# A minibinder against a rosid pectinesterase

The binder covers a surface of pectinesterase formed by short strands and their connecting loops near the start of the target sequence, together with a patch near its end. The target comes from rosids, and the sequence may represent one domain of the protein. All structures and binding outcomes here are computed, and none is measured experimentally.

Target sequence: MFHNSSPKPDGKRVGEQALALRVSGNKSALFNCRLIGFQDTLCDDKGNHFFKDCFIEGTVDFIFGSGKSLYLNTELHVLGNNEMTVITAQARDSASEDTGYSFLHCNITGTGNGTYLGRAWRTSPRVVFAYTSMSEVITPAGWNNKNRPERDRTVFYGEYKCSGPGSSMVGRVKYTKQLNEEQIKPFLSLNYIQGSKWLLPPPNPTV

Starting binder, 77 residues: LPPVFNLQLQSDGPPEETEVSFPLARDEAGRPTRVRKDRLDPGLRVRVDDRDRAHVTIAEDAPLDEPYVARLRIVPE

The two are predicted to dock like this:
């Protein structure tokens, strides 16, 4: 059993304290990992990264950082309570920065009904969910601008062919991007992280 | 469920910029834990710091642009 024994952070980004796992540097991949924590469970920091067949659990900003990362077939498990919960806090600072998280064929589970897919703790975060099952934990608004309405024009928050009760677009904030096929295409494959150039062959499917 | 970290690391720049780190939290019985190395390629190093975090890095003299693989477990001491 792996536990994050650090004190729960107050929402700020300070070193490695309160993290279950930190990844930095280009060309890193994690397979079949279980990352269990609360706030800031995974610091997915600078570099091209690949996460496949993982389980990631947390409360607030539990995947955060400056990564250009592809999450494939990964469960995102929210520990809901009476407090705000947020899956991602991606740290892109401008539209010209080539970073962002792409979640493909993932599954959002957990408890509660007040979870945001992401919040704009920086000016221009980029997060996309495609082919992802979303339970009712996801609040209809979907995304949060941290009460900074100027960021509505600079975030890139996209959704494509997601499913489940949390995927309804009827209440989504207006800055949500309902992507079409051409718009999602750059995020849908290992090409997003240039993975064909550096990934070893994936592990055999088990089950 | 497997308690393992299956990692693949590669660097195209200074090797110290590539890092995976995680805490060695106590187990549910309050016992200290350690890293068991089921696999660790020669280009990788594992170090535990004085705050009980494990750090997986690429060695300073390891060739760049080569992938290195680790399979690590967190187990009781």

The binder's first strand pairs with the target backbone from K27 to F31, and its second strand pairs with target R22 and S24. Each step edits the working design, the best so far, and is compared with it. Edits always refer to binder residues, and target residues are marked as such.

## The second strand and the target's N-terminal region

Step 1, P2N+E17N, may leave the binder about as potent as the starting design. Position 2, in the binder's opening loop, goes from grazing target R34 to having no stable contact. Loop residue N17 keeps the backbone hydrogen bond that E17 makes with target G25 and adds one to target S24. Main-chain bonds do not require a charged side chain, which may explain the tolerance. The starting design remains the working design.

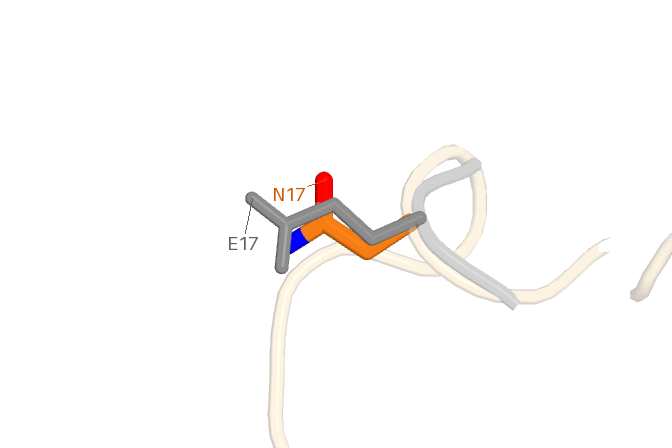
E17N is shown with the old side chain in gray and the new one in orange; target residues, blue in the close-ups, are too distant to appear here. These views use one predicted model apiece and draw its polar contacts as dashes; the description keeps to bonds found in a majority of the models.

In step 2, S21T+A25E is predicted to strengthen binding. T21, on the second strand, keeps serine's backbone pairing with target R22. Loop position 25, previously without a stable contact, now just reaches target F2. Threonine favors strand geometry and may steady the pairing, but the contacts change too little to explain the gain or assign it to either edit. Both are carried forward.

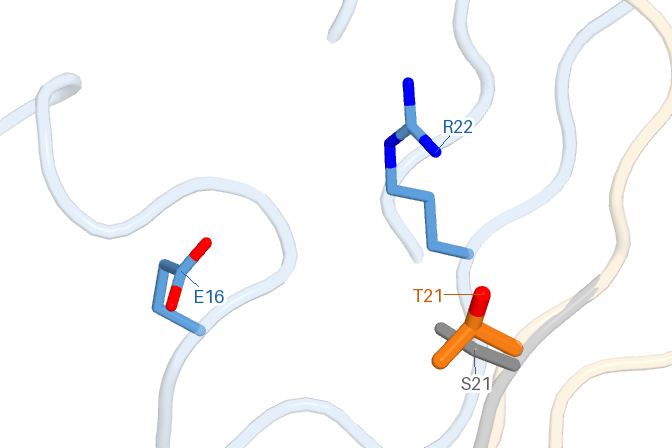
S21T is shown with target E16 and R22.

For step 3, F5L+E17D+E66Q, binding is expected to rise. On the first strand, F5 lies against target L21, C33 and L35; leucine keeps L21 and C33 but exchanges L35 for L19. Binder F22 also reaches target L19, while binder P3 and E25 engage target Q17. The smaller hydrophobic side chain may let this end of the binder settle more closely, although F5L is not tested alone. D17 gives up its backbone bonds to target S24 and G25, loop position 66 stays out of contact, and binder D65 loses its salt bridge to target K27. All three edits enter the working design.

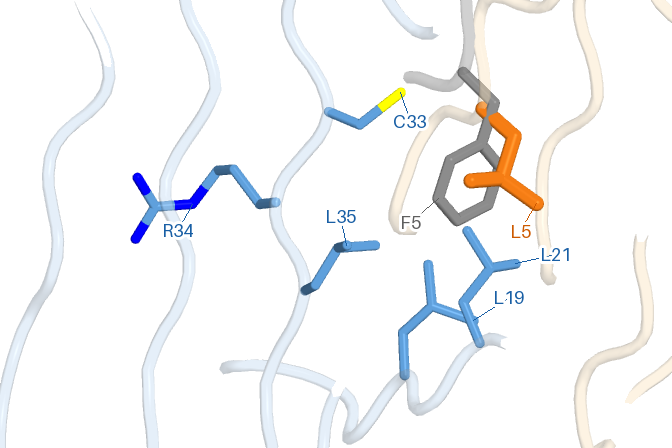
F5L is shown with target L19, L21, C33, R34 and L35.

Step 4, E25I+E28D, leaves predicted binding about where it was. Isoleucine at loop position 25 loses contact with target A18 but keeps the bond to target Q17, which uses the binder's backbone. The shorter D28 no longer hydrogen-bonds to the backbone of target G15. These side-chain contacts at the rim appear to contribute little, and neither edit is kept.

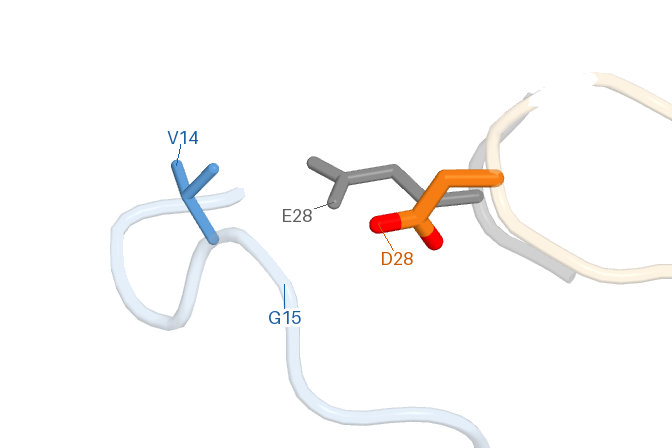
E28D is shown with target V14 and G15.

## The first strand and the target's C-terminal patch

With step 5, Q8V+E25N+P67W, modelled binding suffers greatly. Q8, on the first strand, extends its amide to the backbone of target W198 and L200 and rests against target L199 and L200. Valine cannot form those side-chain hydrogen bonds and touches target F31 instead, though backbone pairing with target A29 survives. Loop residue W67 keeps proline's contact with target L200 and adds W198, while N25 leaves target Q17 and A18 for H3 and S5. The binder changes position, and its D12 loses a hydrogen bond to target N26. Removing the Q8 amide is one plausible cause among the three edits, which are all dropped.

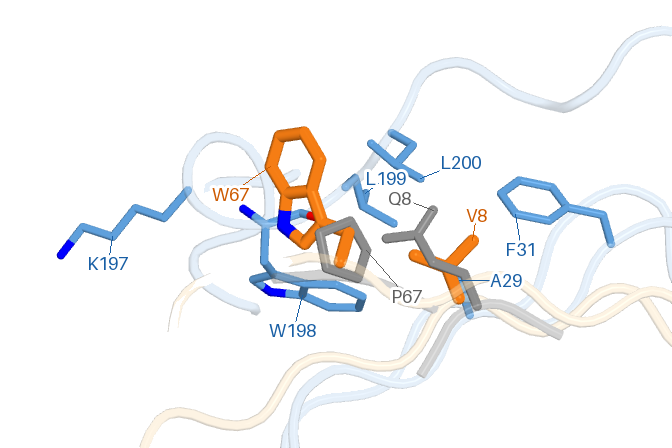
Q8V and P67W are shown with target A29, F31 and K197 to L200.

Step 6, D12Y+D17S, may make the binder far less potent. D12, in the loop after the first strand, forms a hydrogen bond with target N26 and a salt bridge with target K27. Tyrosine lies against both but makes neither bond. Position 17 only skims target S24 and G25 before and after, so losing the carboxylate beside the lysine is the likelier explanation. Binder E25 also releases target Q17. The working design is unchanged.

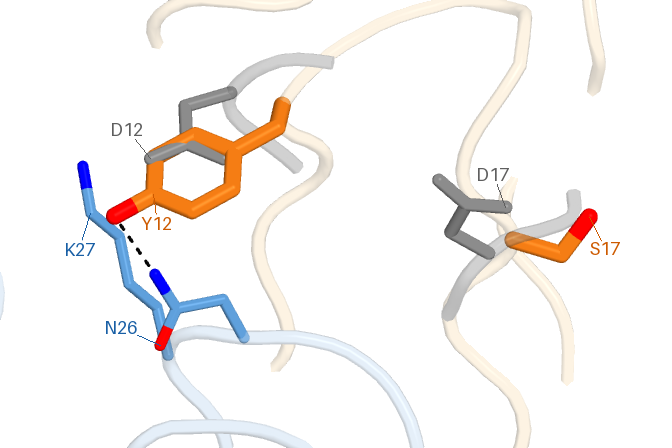
D12Y and D17S are shown with target N26 and K27.

In step 7, Q8G+E28G+I74Y is predicted to weaken binding sharply. Glycine at position 8 retains only the backbone pairing with target A29, and G28 loses the bond to target G15. On the sixth strand, I74 touches target L19, whereas the bulkier tyrosine merely brushes target M1. The binder moves, restoring the salt bridge from its D65 to target K27 but losing its contacts with target Q17. The losses at positions 8 and 74 may both matter, and the edits are set aside.

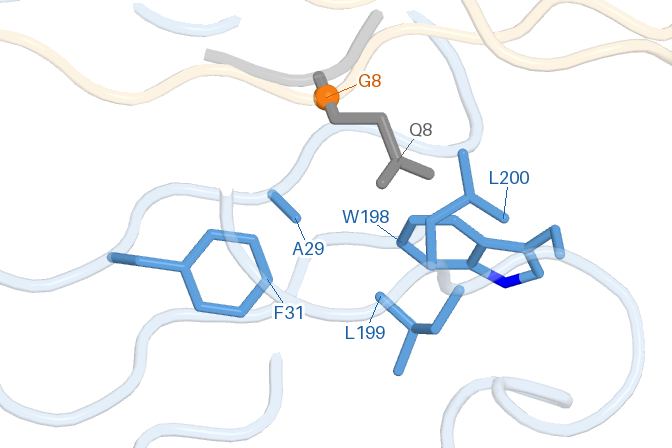
Q8G is shown with target A29, F31, W198, L199 and L200.

For step 8, Q8A+Q10L, binding is expected to fall steeply. Alanine pairs with target A29 but cannot reach the target's W198 to L200 segment. Loop residue L10 preserves glutamine's backbone bond and contact with target K27 and adds contact with target W198, while binder V69 reaches target P203. Since position 10 loses no contact, the result points to Q8, whose hydrogen bonds the new hydrophobic contacts apparently cannot replace. Neither edit is retained.

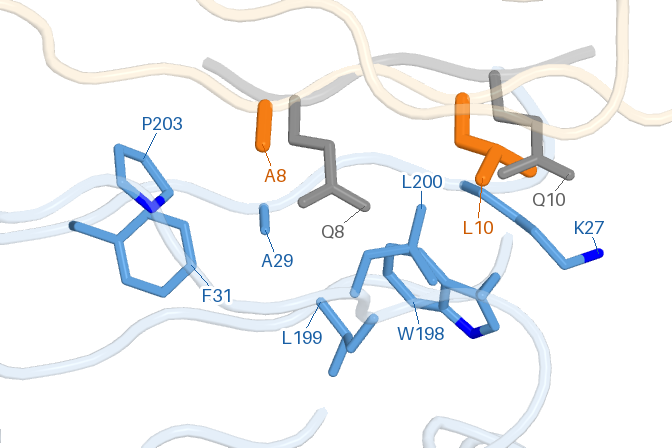
Q8A and Q10L are shown with target residues including K27, A29, W198 and L200.

## The paired strands around target R22 and F31

Step 9, T21D+R71N+R73Y, leaves computed binding essentially in place. D21 keeps the backbone pairing with target R22 and adds a salt bridge to it, but binder E19 loses its own bridge to that arginine. One acidic partner thus replaces another, which may be why nothing is gained. On the sixth strand, positions 71 and 73 give up only faint contacts with the target's tail at T206 and V207. The working design stands.

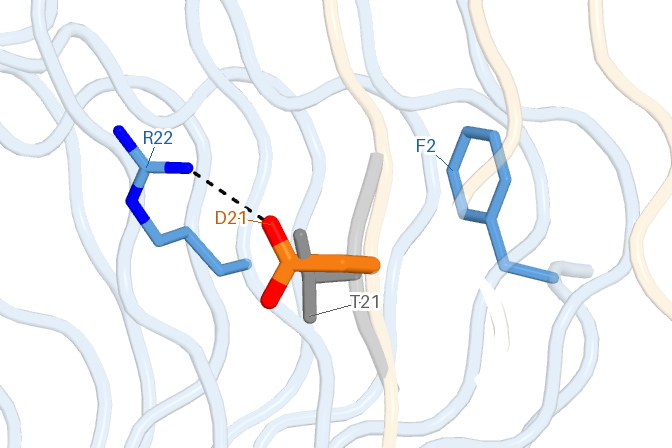
T21D is shown with target F2 and R22.

With step 10, N6W+Q8I+R53F, predicted binding suffers heavily. On the first strand, W6 keeps its backbone pairing and contact with target F31 and reaches target P203 and N204, but loses asparagine's side-chain bond to the F31 backbone. I8, like valine earlier, touches target F31 and abandons target W198 to L200. Position 53, on the fifth strand, loses a marginal contact with target M1, and the contacts with target Q17 also disappear. Hydrophobic bulk seems a poor substitute for amides that bond to the target backbone. These edits are discarded.

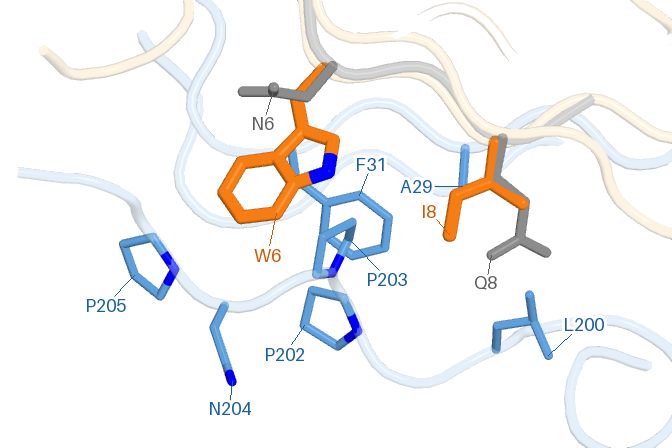
Q8I and N6W are shown with target A29, F31, L200 and P202 to P205.

Step 11, S11A+E19S+E28P, may make the binder more potent. Loop position 11 has no stable contact in either form. S19, on the second strand, keeps the backbone pairing with target S24 but gives up the salt bridge to target R22. P28 trades the hydrogen bond to target G15 for light contact with target G15 and Q17. The contacts do not explain the gain; proline may stiffen its loop, but no edit is isolated. All three join the working design.

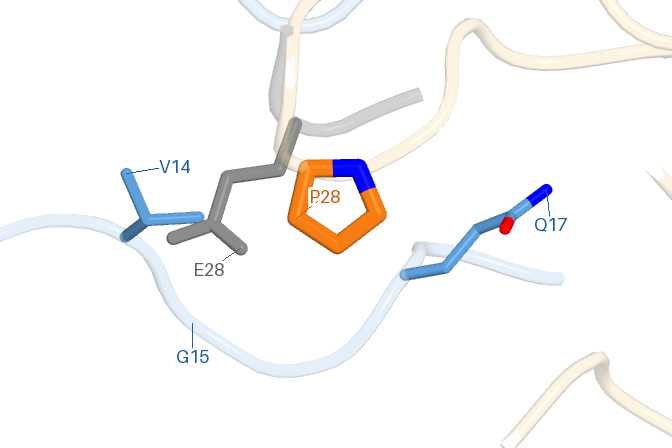
E28P is shown with target V14, G15 and Q17.

## The hydrophobic patch and the loop at target K27

In step 12, V20W+F22Y+I74L is predicted to weaken binding greatly. On the second strand, V20 meets target L21 and V23, and F22 meets target L19 and L21. W20 retains only L21, Y22 has no stable contact, and L74 loses target L19. The binder is displaced, its L5 leaves target L19, and its S19 unpairs from target S24. This nonpolar patch probably has little room for an indole or an added hydroxyl. None of the edits is kept.

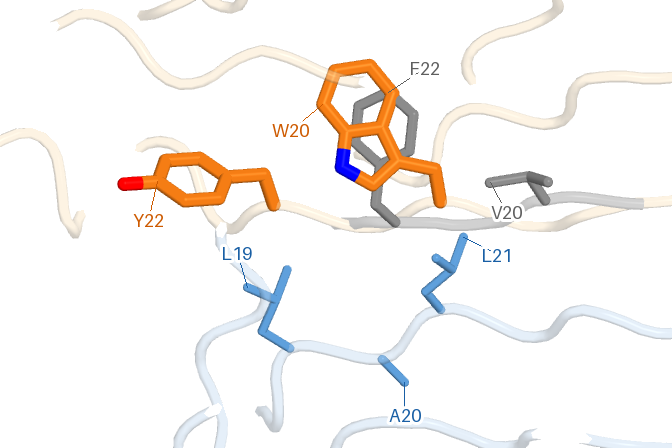
V20W and F22Y are shown with target L19, A20 and L21, with the old binder overlaid on the new pose.

For step 13, D12G+E25Q+I74N, binding is expected to drop sharply. Glycine removes the carboxylate that engages target N26 and K27, Q25 loses target Q17 and A18, and polar N74 leaves target L19. Binder L5 and F22 also lose that leucine, although binder P23 gains it and binder R51 forms a salt bridge with target E16. Disturbing both the charged site and the hydrophobic patch plausibly accounts for the decline. The working design stays as it is.

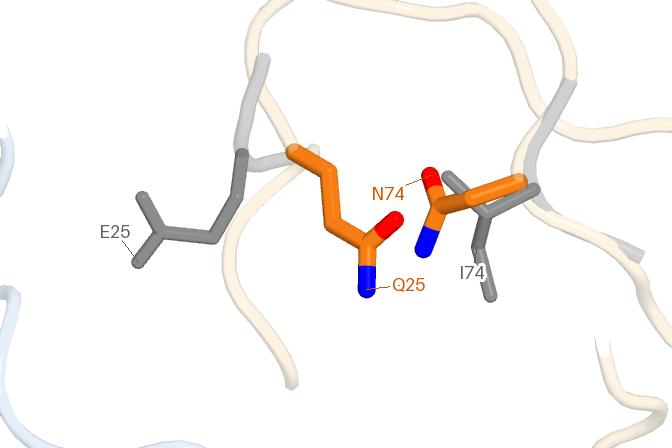
E25Q and I74N are shown with the old binder overlaid on the new pose and no target residue close enough to draw.

Step 14, D12N+V20L, shifts modelled binding very unfavorably, although both edits are conservative. N12 hydrogen-bonds to target K27 but lacks the salt bridge and the bond to target N26. L20 keeps target L21 and V23 and adds L30, yet the binder moves, losing target Q17 and the contact between its L5 and target L19. The missing charge, crowding by the longer side chain, or both could be responsible. Both edits are dropped.

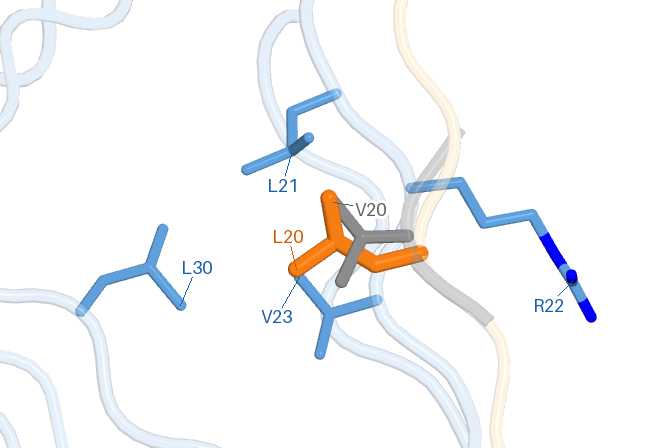
V20L is shown with target L21, R22, V23 and L30.

## Contacts beside target A20, F31 and L200

With step 15, P23A+D27N+P67S, predicted binding suffers badly. P23, on the second strand, rests against target A20, which alanine scarcely reaches. Loop position 27 loses a faint contact with target Q17, and binder E25 loses its bond there. S67 keeps contact with target L200 and adds a hydrogen bond to the backbone of target W198. These modest changes do not fully explain so large a decline; removing two prolines may loosen the binder. The edits are not retained.

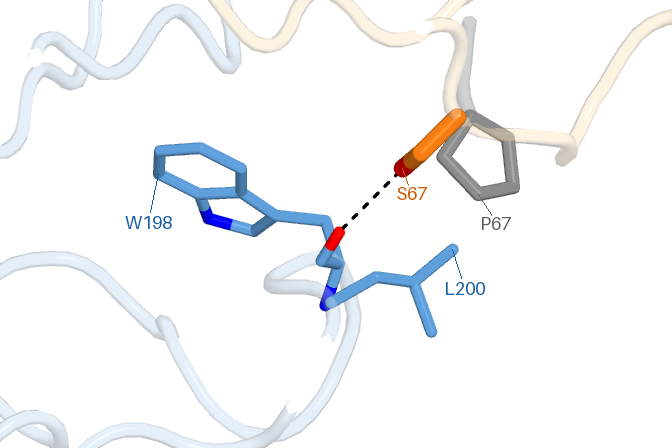
P67S is shown with target W198 and L200.

Step 16, N6D+L9Q+D27E, may make the binder less potent. D6 still pairs with target F31, but aspartate lacks asparagine's hydrogen-bond donor and loses the side-chain bond to that backbone. On the same strand, Q9 keeps leucine's contact with target S28 and adds hydrogen bonds to target N26, K27 and S28. E27 has no stable contact. The binder repositions, with its L5 leaving target L19 and its E25 leaving target Q17 and A18. The new polar bonds apparently fail to offset these losses, so the working design stands.

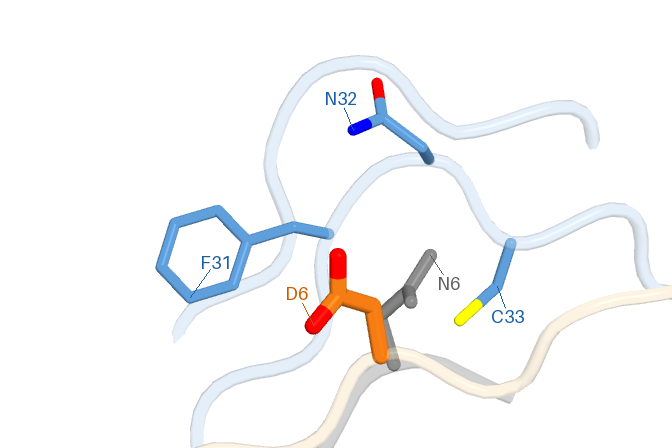
N6D is shown with target F31, N32 and C33.

In step 17, F22V+D27S+D65A is predicted to weaken binding. Valine only grazes the target leucines L19 and L21 that phenylalanine covers, and binder I74 also loses target L19, although binder P3 gains it. Position 27 stays marginal at target Q17, and loop position 65 loses a slight contact with target K27. An underfilled hydrophobic patch is the likeliest explanation. None of the edits is carried forward.

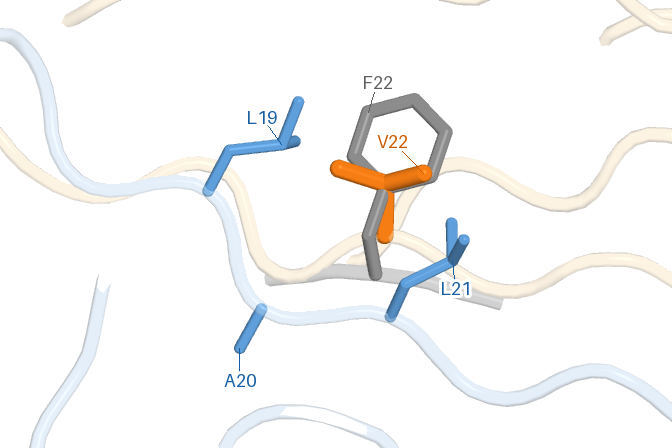
F22V is shown with target L19, A20 and L21.

## The resulting design

The best design comes from step 11 and carries F5L+S11A+E17D+E19S+S21T+A25E+E28P+E66Q. It is predicted to bind far better than the starting design, and its interface is modelled with confidence.

Final binder: LPPVLNLQLQADGPPEDTSVTFPLERDPAGRPTRVRKDRLDPGLRVRVDDRDRAHVTIAEDAPLDQPYVARLRIVPE

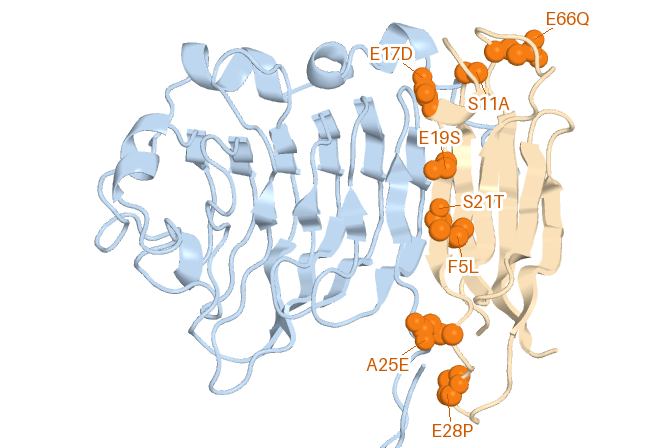
The final complex is shown with the target in pale blue, the binder in pale orange and the side chains that differ from the start as orange spheres.

## What the target wants from a binder

The predictions favor a binder that pairs its backbone with target K27, A29 and F31 on one side and target R22 and S24 on the other. Because every step combines edits, the preferences for individual side chains are inferences.

The most consistent polar preferences are glutamine at binder position 8, reaching the backbone around target L200, and aspartate at position 12, beside target N26 and K27. Every variant that replaces either has much weaker predicted binding. Asparagine at position 6 also appears useful as a donor to the backbone of target F31.

Over target L19, L21 and V23, the predictions favor closely fitted nonpolar side chains: binder L5, V20, F22 and I74. Variants that enlarge position 20, shrink or hydroxylate position 22, or replace I74 all fare worse, as do those that remove binder P23 or P67.

The rim is more permissive. Binder positions 17, 19, 21, 25 and 28 each accept some substitution, and a salt bridge to target R22 appears dispensable. The main thing to avoid is gaining extra contacts at the cost of the Q8 and D12 bonds or the fit over the target's leucines.